The target is the CRISPR-associated endoribonuclease Cas2 from Bacillota.

Target sequence: MSGKMKYYLVCYDIREPKRWKKCFRLMKGYGERIQYSVFQCYLSERAMAQLRWELAKILSKEDSLLIAPIYAPDQNKIIQWNMSAEWSPDRERFKTL

Starting nanobody, numbered sequentially along the chain: QVQLQESGGGLVQAGGSLRLSCAASGSDVEDYYVGWYRQAPGKEREFVAAIGIIGDTNYADSVKGRFTISRDNAKNTVYLQMNSLKPEDTAVYYCAVRRNPFAEPIYWGQGTQVTVSS

The predicted pose of the binder on its target:
Amino acid sequence: MSGKMKYYLVCYDIREPKRWKKCFRLMKGYGERIQYSVFQCYLSERAMAQLRWELAKILSKEDSLLIAPIYAPDQNKIIQWNMSAEWSPDRERFKTL
Amino acid sequence: QVQLQESGGGLVQAGGSLRLSCAASGSDVEDYYVGWYRQAPGKEREFVAAIGIIGDTNYADSVKGRFTISRDNAKNTVYLQMNSLKPEDTAVYYCAVRRNPFAEPIYWGQGTQVTVSS
């Protein structure tokens, strides 16, 4: 049974290059990159819990992580300027995940 | 874009062992959750084992303790070591990749037949 899907903004700051690369590989499996270390995710609570568990195995005490759930109707209010890739409410971008 | 090729199947006596290989091209296996699945005649395809990006492993209850999944990043290959084989393990074994444990498989191999005689 799939759980209710939610949008998440995931941001990280990782100083060590090998950990950064591993985190990047992991995050590409869970979402779409919209900036260097910023991802849009569309995940069930169970999938987010798994992602958090995996991130905990990569991250070190000098790293930082921010995960914010985004209320779906508020997506139209997100202000974007000169993004590498934009935040989009279009769920088609997540169907291959 | 990712091509997967299974090998190592065959005929084996009950209690025997086989090692399956899933060789990948077009992308690195370490970028994916790689799984083994099997389908016996007249049955639905079922999960067997998987290895994740961080090296974590998961097994179906029916194979725990008998099967071991592993990954060799240098050879871009995932293995399934199958020990203490039973006739019930007879099936076509497929490898597949997915982006995360909750996503649907994206690419499938062609399959390799495993037959366990009593």

All structures and outcomes here are a model's predictions, plausible but not verified by measurement.

What happens when the nanobody receives Y33W and P101V? Its Tyr33, in CDR1, hydrogen-bonds to target Glu54, and its Pro101, in CDR3, rests against target Gln50.

Result: The variant underperforms badly in silico, and the starting nanobody remains the working design. The model cannot place the variant reliably. Tryptophan lacks tyrosine's hydroxyl and valine lacks proline's backbone constraint, so either change could be responsible.

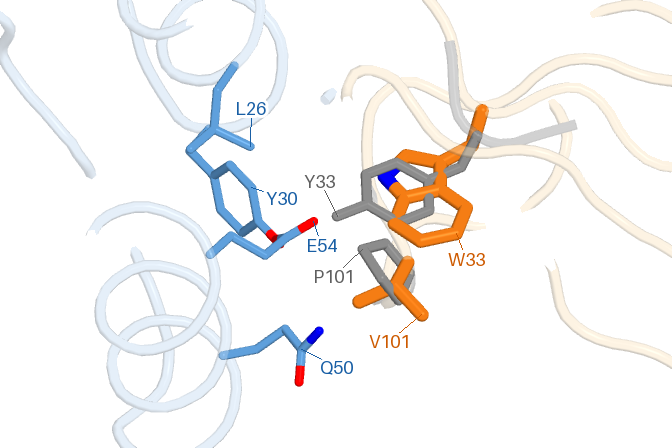
Y33W and P101V near target Leu26, Tyr30, Gln50 and Glu54, with old side chains gray, new ones orange and target residues blue. Here and below, any dashes link polar atoms that lie close in one sampled model; the text counts only contacts that most of the models share.

How does CDR2 respond to I53V and D56N? Binder Ile53 touches target Leu26, while binder Asp56 lies against target Trp53, close to the like charge of target Glu54.

Result: The pair is expected to help, and the variant becomes the working design. Val53 contacts target Arg25 as well as Leu26, and Asn56 keeps Trp53 while hydrogen-bonding to Glu54. Trading repulsion for a hydrogen bond is a plausible reason, though valine may contribute too.

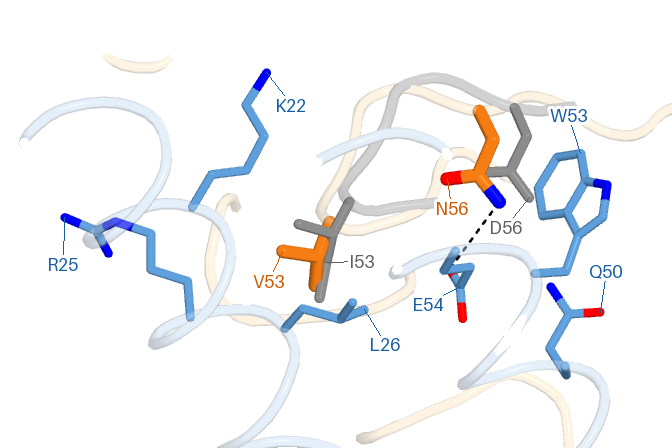
I53V and D56N near target Arg25, Leu26, Trp53 and Glu54.

What do Y33I and E104P do? In the working design, binder Tyr33 no longer has a steady target contact, and Glu104 in CDR3 only grazes target Leu97.

Result: This variant is predicted to bind far more weakly and is set aside. It has no dependable placement, and the sparse old contacts do not explain why. Tyrosine may support the nanobody's own loops, or proline may distort CDR3.

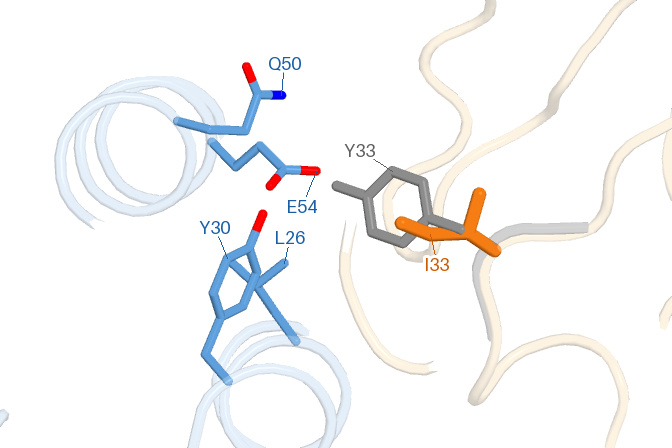
Y33I overlaid on the earlier design's pose, near target Leu26, Tyr30, Gln50 and Glu54.

How does CDR3 fare with R99T and F102W? Binder Arg99 lies against target Gly29 and Leu97, and binder Phe102 covers the target's helical Arg46, Ala47 and Gln50.

Result: These substitutions are expected to hurt severely and are dropped. No trustworthy complex emerges. Threonine probably lacks arginine's reach, and tryptophan's double ring may fit poorly against the helix.

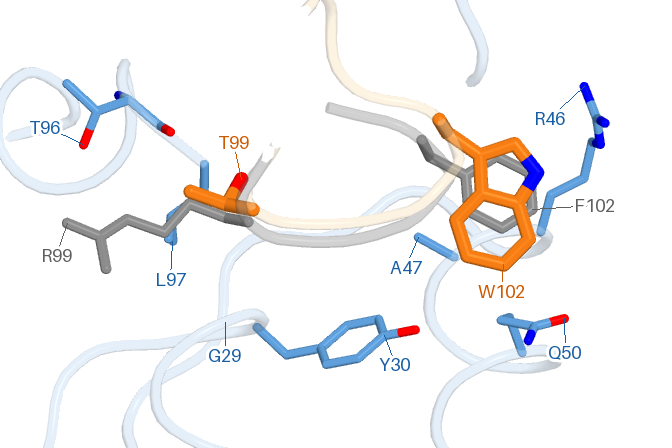
R99T and F102W overlaid on the earlier design's pose, near target Gly29, Arg46, Ala47, Gln50 and Leu97.

What follows from V53F with F102E? Binder Val53 sits against target Arg25 and Leu26, and binder Phe102 against target Arg46, Ala47 and Gln50.

Result: In silico, the variant underperforms by a wide margin and is discarded. Its position on the target is uncertain. Phenylalanine could crowd the space at 53, while glutamate at 102 gives up a flat packing surface that attraction to target Arg46 may not replace.

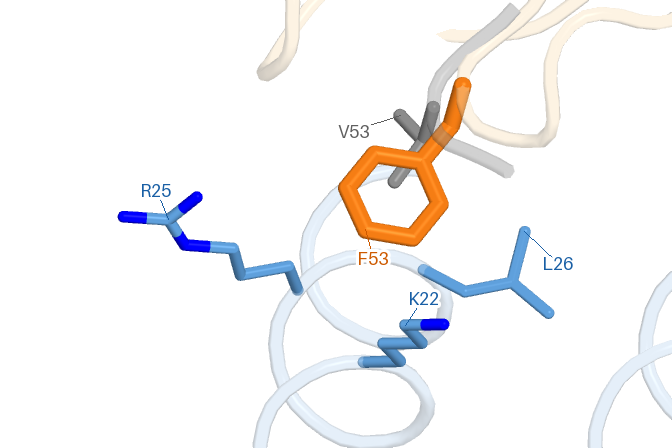
V53F near target Lys22, Arg25 and Leu26.

What if CDR2 takes I54A and N56F? Binder Ile54 contacts target Glu54, Lys57 and Ile58 along a helix, and binder Asn56 touches target Trp53 and hydrogen-bonds to target Glu54.

Result: Weaker binding is predicted, so the working design stays. Ala54 reaches only target Glu54, and Phe56 lies against target Trp53 and Glu54 without the hydrogen bond. Binder Asp31 also loses a salt bridge to target Lys28. The reduced nonpolar contact at 54 is a likely cost, though its share cannot be separated.

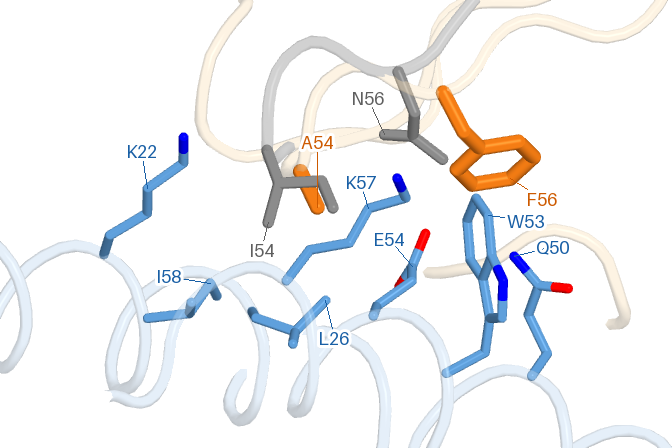
I54A and N56F near target Trp53, Glu54, Lys57 and Ile58.

Where do I54V and F102S lead? The binder's Ile54 meets target Glu54, Lys57 and Ile58, and its Phe102 meets target Arg46, Ala47 and Gln50.

Result: A large loss of affinity is predicted, and neither substitution is kept. The model finds no convincing arrangement. Valine removes just a carbon, whereas serine removes a whole ring, and either could loosen the packing.

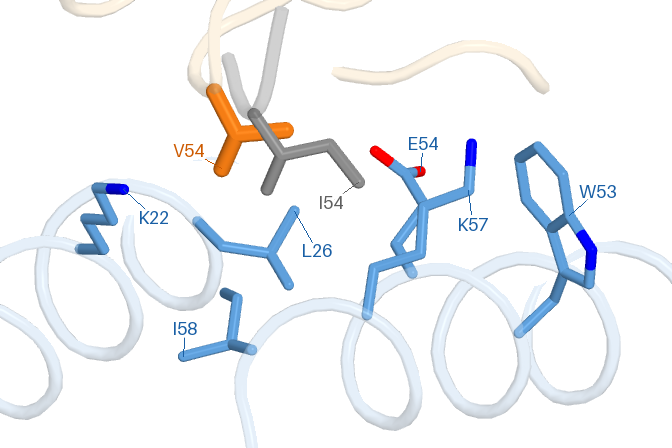
I54V near target Leu26, Glu54, Lys57 and Ile58.

What is the effect of E30G and R99S? Binder Glu30, in CDR1, leans on target Arg25 and forms a salt bridge with it, while binder Arg99 touches target Gly29 and Leu97.

Result: The variant underperforms heavily in silico and is left behind. It cannot be positioned with confidence. Glycine cannot make the salt bridge, and serine, like threonine earlier, may be too short at 99.

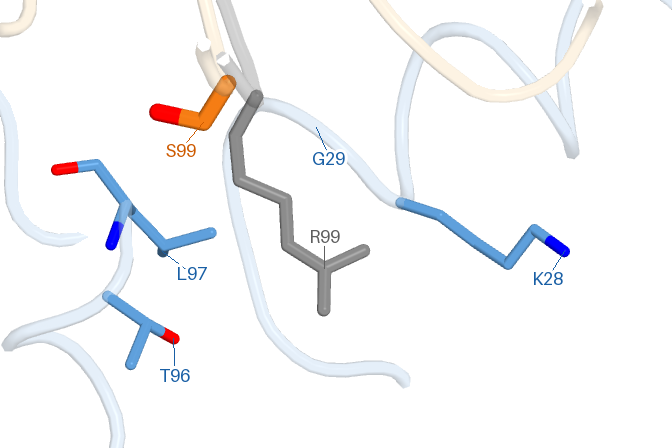
R99S overlaid on the earlier design's pose, near target Lys28, Gly29, Thr96 and Leu97.

How do P101Y and A103Y affect the design? In CDR3, Pro101 contacts target Gln50, and Ala103 contacts Leu97 at the end of the target chain.

Result: Together they are expected to hurt greatly, leaving the working design unchanged. The binding geometry is unresolved. The large rings may crowd the loop, and losing proline may change its shape, as it may have with valine.

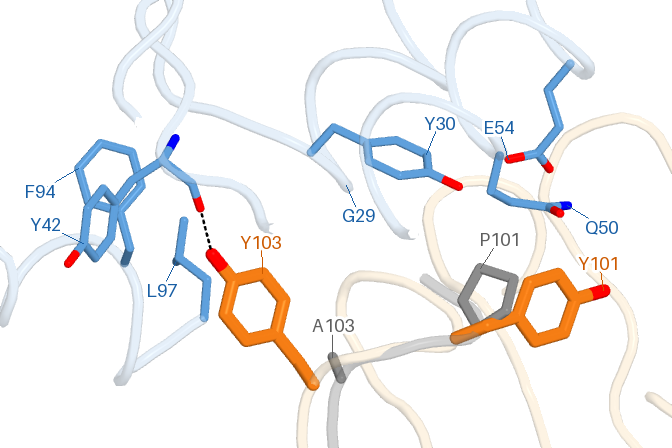
P101Y and A103Y near target Tyr30, Gln50, Phe94 and Leu97.

What comes of D31K and I54N? Binder Asp31, in CDR1, forms salt bridges with target Arg25 and Lys28, and binder Ile54 rests on target Glu54, Lys57 and Ile58.

Result: The model predicts much weaker binding, and the variant is dropped. No reliable complex is found. Lysine would bring positive charge to a positive patch, and asparagine is probably a poor partner for the greasy target Ile58.

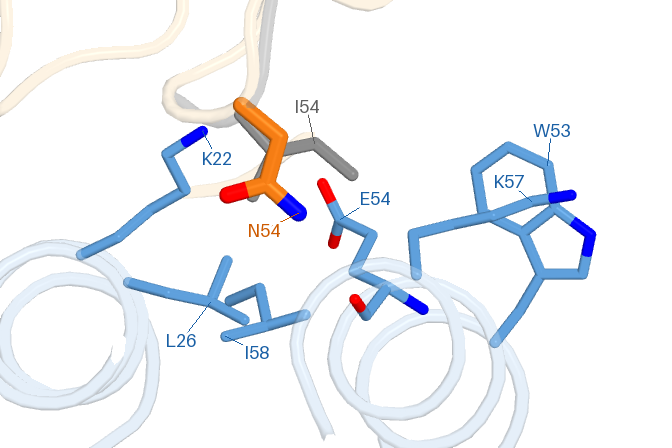
I54N overlaid on the earlier design's pose, near target Leu26, Glu54, Lys57 and Ile58.

What about V53I, which restores the starting residue, alongside A103D? Binder Val53 touches target Arg25 and Leu26, and binder Ala103 touches target Leu97.

Result: This combination underperforms sharply in silico and is not retained. Its placement is unreliable. Because the starting design accommodated isoleucine, suspicion falls more on aspartate, a charge beside nonpolar leucine, although it is not tested alone.

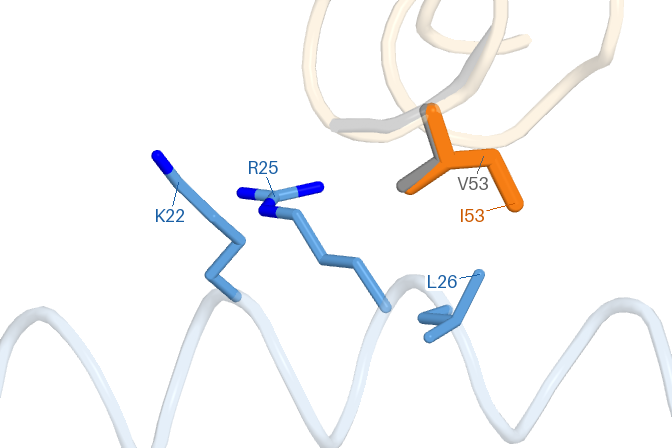
V53I overlaid on the earlier design's pose, near target Lys22, Arg25 and Leu26.

How does CDR1 respond to E30D and D31V? Binder Glu30 lies along target Arg25 and pairs with its charge, while binder Asp31 pairs with both target Arg25 and Lys28.

Result: The variant is predicted to bind more weakly, and the working design stands. Asp30 preserves the contact and salt bridge with Arg25. Val31 still touches Arg25 and Lys28 but cannot form salt bridges, so the missing charge is the likelier cause.

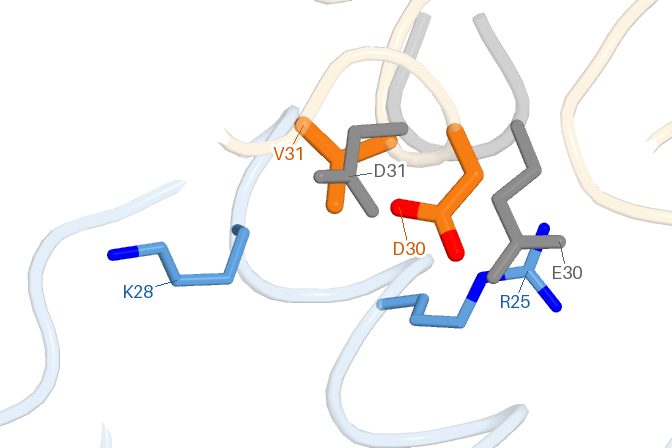
E30D and D31V near target Arg25 and Lys28.

What happens with D28E and N100Y? Binder Asp28, in CDR1, merely brushes target Arg25. Binder Asn100, in CDR3, hydrogen-bonds to the backbone of target Gly29 and lies against target Tyr30.

Result: The pair is expected to hurt considerably and is discarded. The model cannot settle on a placement. D28E is chemically mild, so suspicion leans toward tyrosine, whose bulk may not fit where a compact amide meets the target backbone.

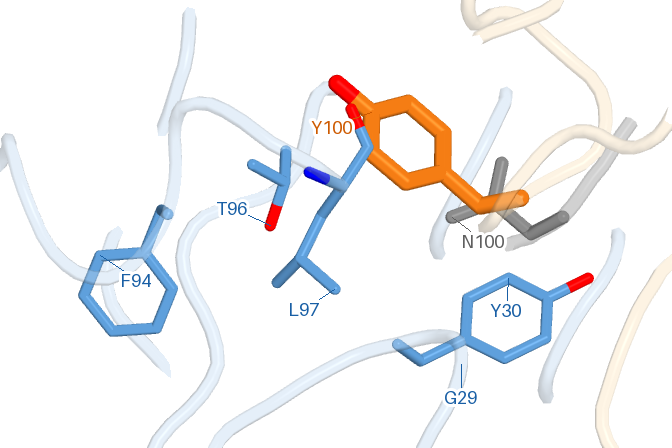
N100Y overlaid on the earlier design's pose, near target Gly29, Tyr30 and Leu97.

What do N56Y and P105Y bring? Binder Asn56 contacts target Trp53 and hydrogen-bonds to target Glu54, while Pro105 in CDR3 has no consistent target contact.

Result: The variant is predicted to bind more tightly and becomes the working design. Tyr56 lies against target Trp53 and Glu54 and hydrogen-bonds to target Gln50, while Tyr105 gains contact with target Leu97. Either could supply the gain. Unlike the earlier phenylalanine at 56, tyrosine offers a hydroxyl, and here it has Ile54 rather than alanine nearby in the loop.

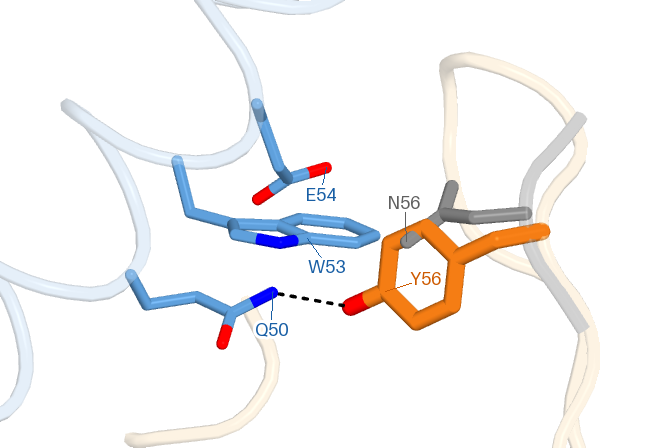
N56Y near target Gln50, Trp53 and Glu54.

How do I54Y and E104W fare? Binder Ile54 now nestles among target Lys22, Leu26, Glu54, Lys57 and Ile58, while binder Glu104 makes no lasting target contact.

Result: The variant underperforms drastically in silico, so both are left out. No credible arrangement emerges. Tyrosine may overfill the enclosed site at 54, though tryptophan could also disturb CDR3.

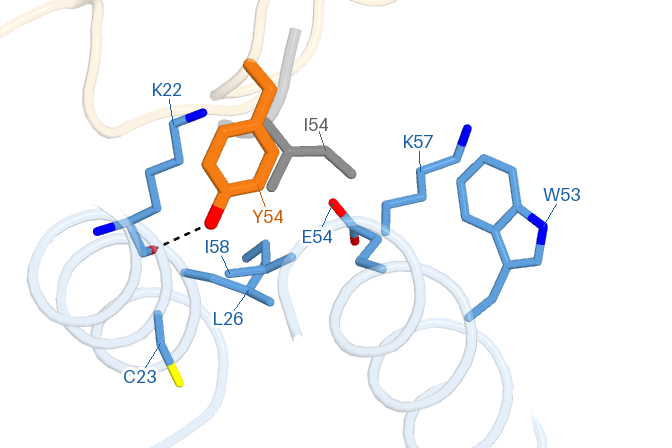
I54Y near target Lys22, Leu26, Glu54, Lys57 and Ile58.

What is the effect of V34T and F102Y? Binder Val34, in CDR1, has no steady contact with the target, and binder Phe102 covers target Arg46, Ala47 and Gln50.

Result: This variant outperforms the working design in silico and replaces it. Thr34 also lacks steady contact, and Tyr102 touches the same residues as phenylalanine, so the contacts do not explain the gain. Tyrosine's hydroxyl may suit the polar surroundings, or threonine may act within the nanobody.

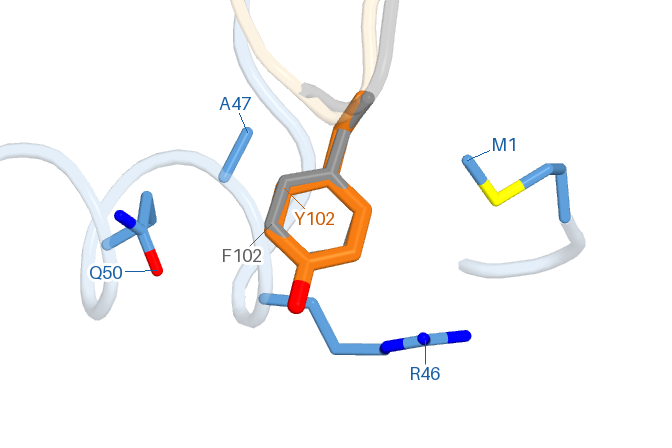
F102Y near target Arg46, Ala47 and Gln50.

That variant is the best overall. It carries V34T, I53V, D56Y, F102Y and P105Y, has a confidently modelled interface, and is predicted to bind far more tightly than the starting nanobody.

Final sequence: QVQLQESGGGLVQAGGSLRLSCAASGSDVEDYYTGWYRQAPGKEREFVAAIGVIGYTNYADSVKGRFTISRDNAKNTVYLQMNSLKPEDTAVYYCAVRRNPYAEYIYWGQGTQVTVSS

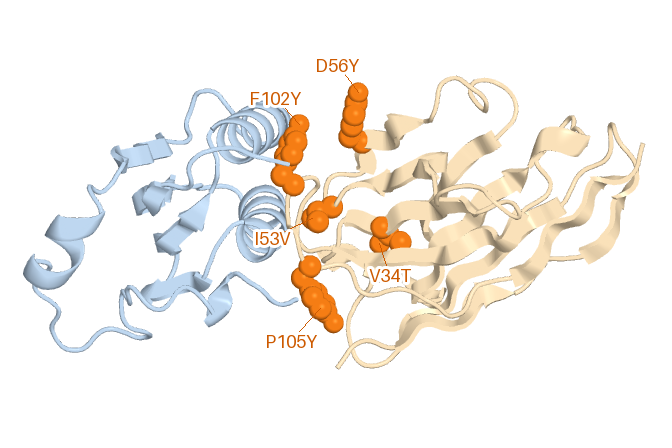
The final complex, with the target pale blue, the binder pale orange and side chains that differ from the start shown as orange spheres.

For this target, the predictions favor acidic side chains at binder positions 30 and 31, facing target Arg25 and Lys28. In CDR2, they favor valine at 53 against target Arg25 and Leu26, and isoleucine at 54 among target Leu26, Glu54, Lys57 and Ile58. Position 56 is best served by an uncharged residue such as tyrosine, whose contact with target Trp53 persists in the final model although its hydrogen bond does not.

In CDR3, the predictions favor keeping Arg99, which in the final model hydrogen-bonds to the backbone of target Lys28, Gly31 and Arg93 and forms a salt bridge with target Glu32. They also favor compact Asn100 at target Gly29 and Tyr30, Pro101 at target Gln50, and a single aromatic ring at 102 over target Arg46, Ala47 and Gln50. Target Leu97 gathers nonpolar and aromatic partners: binder Val2, Tyr32, Val97, Tyr105 and Tyr107.

Since every substitution came with a partner, the cautions are inferences. The predictions argue against removing the CDR1 negative charges, placing an acid at 56 or 103, shortening Arg99, adding large rings at 53, 100 or 101, and replacing Tyr33, Ile54 or Pro101.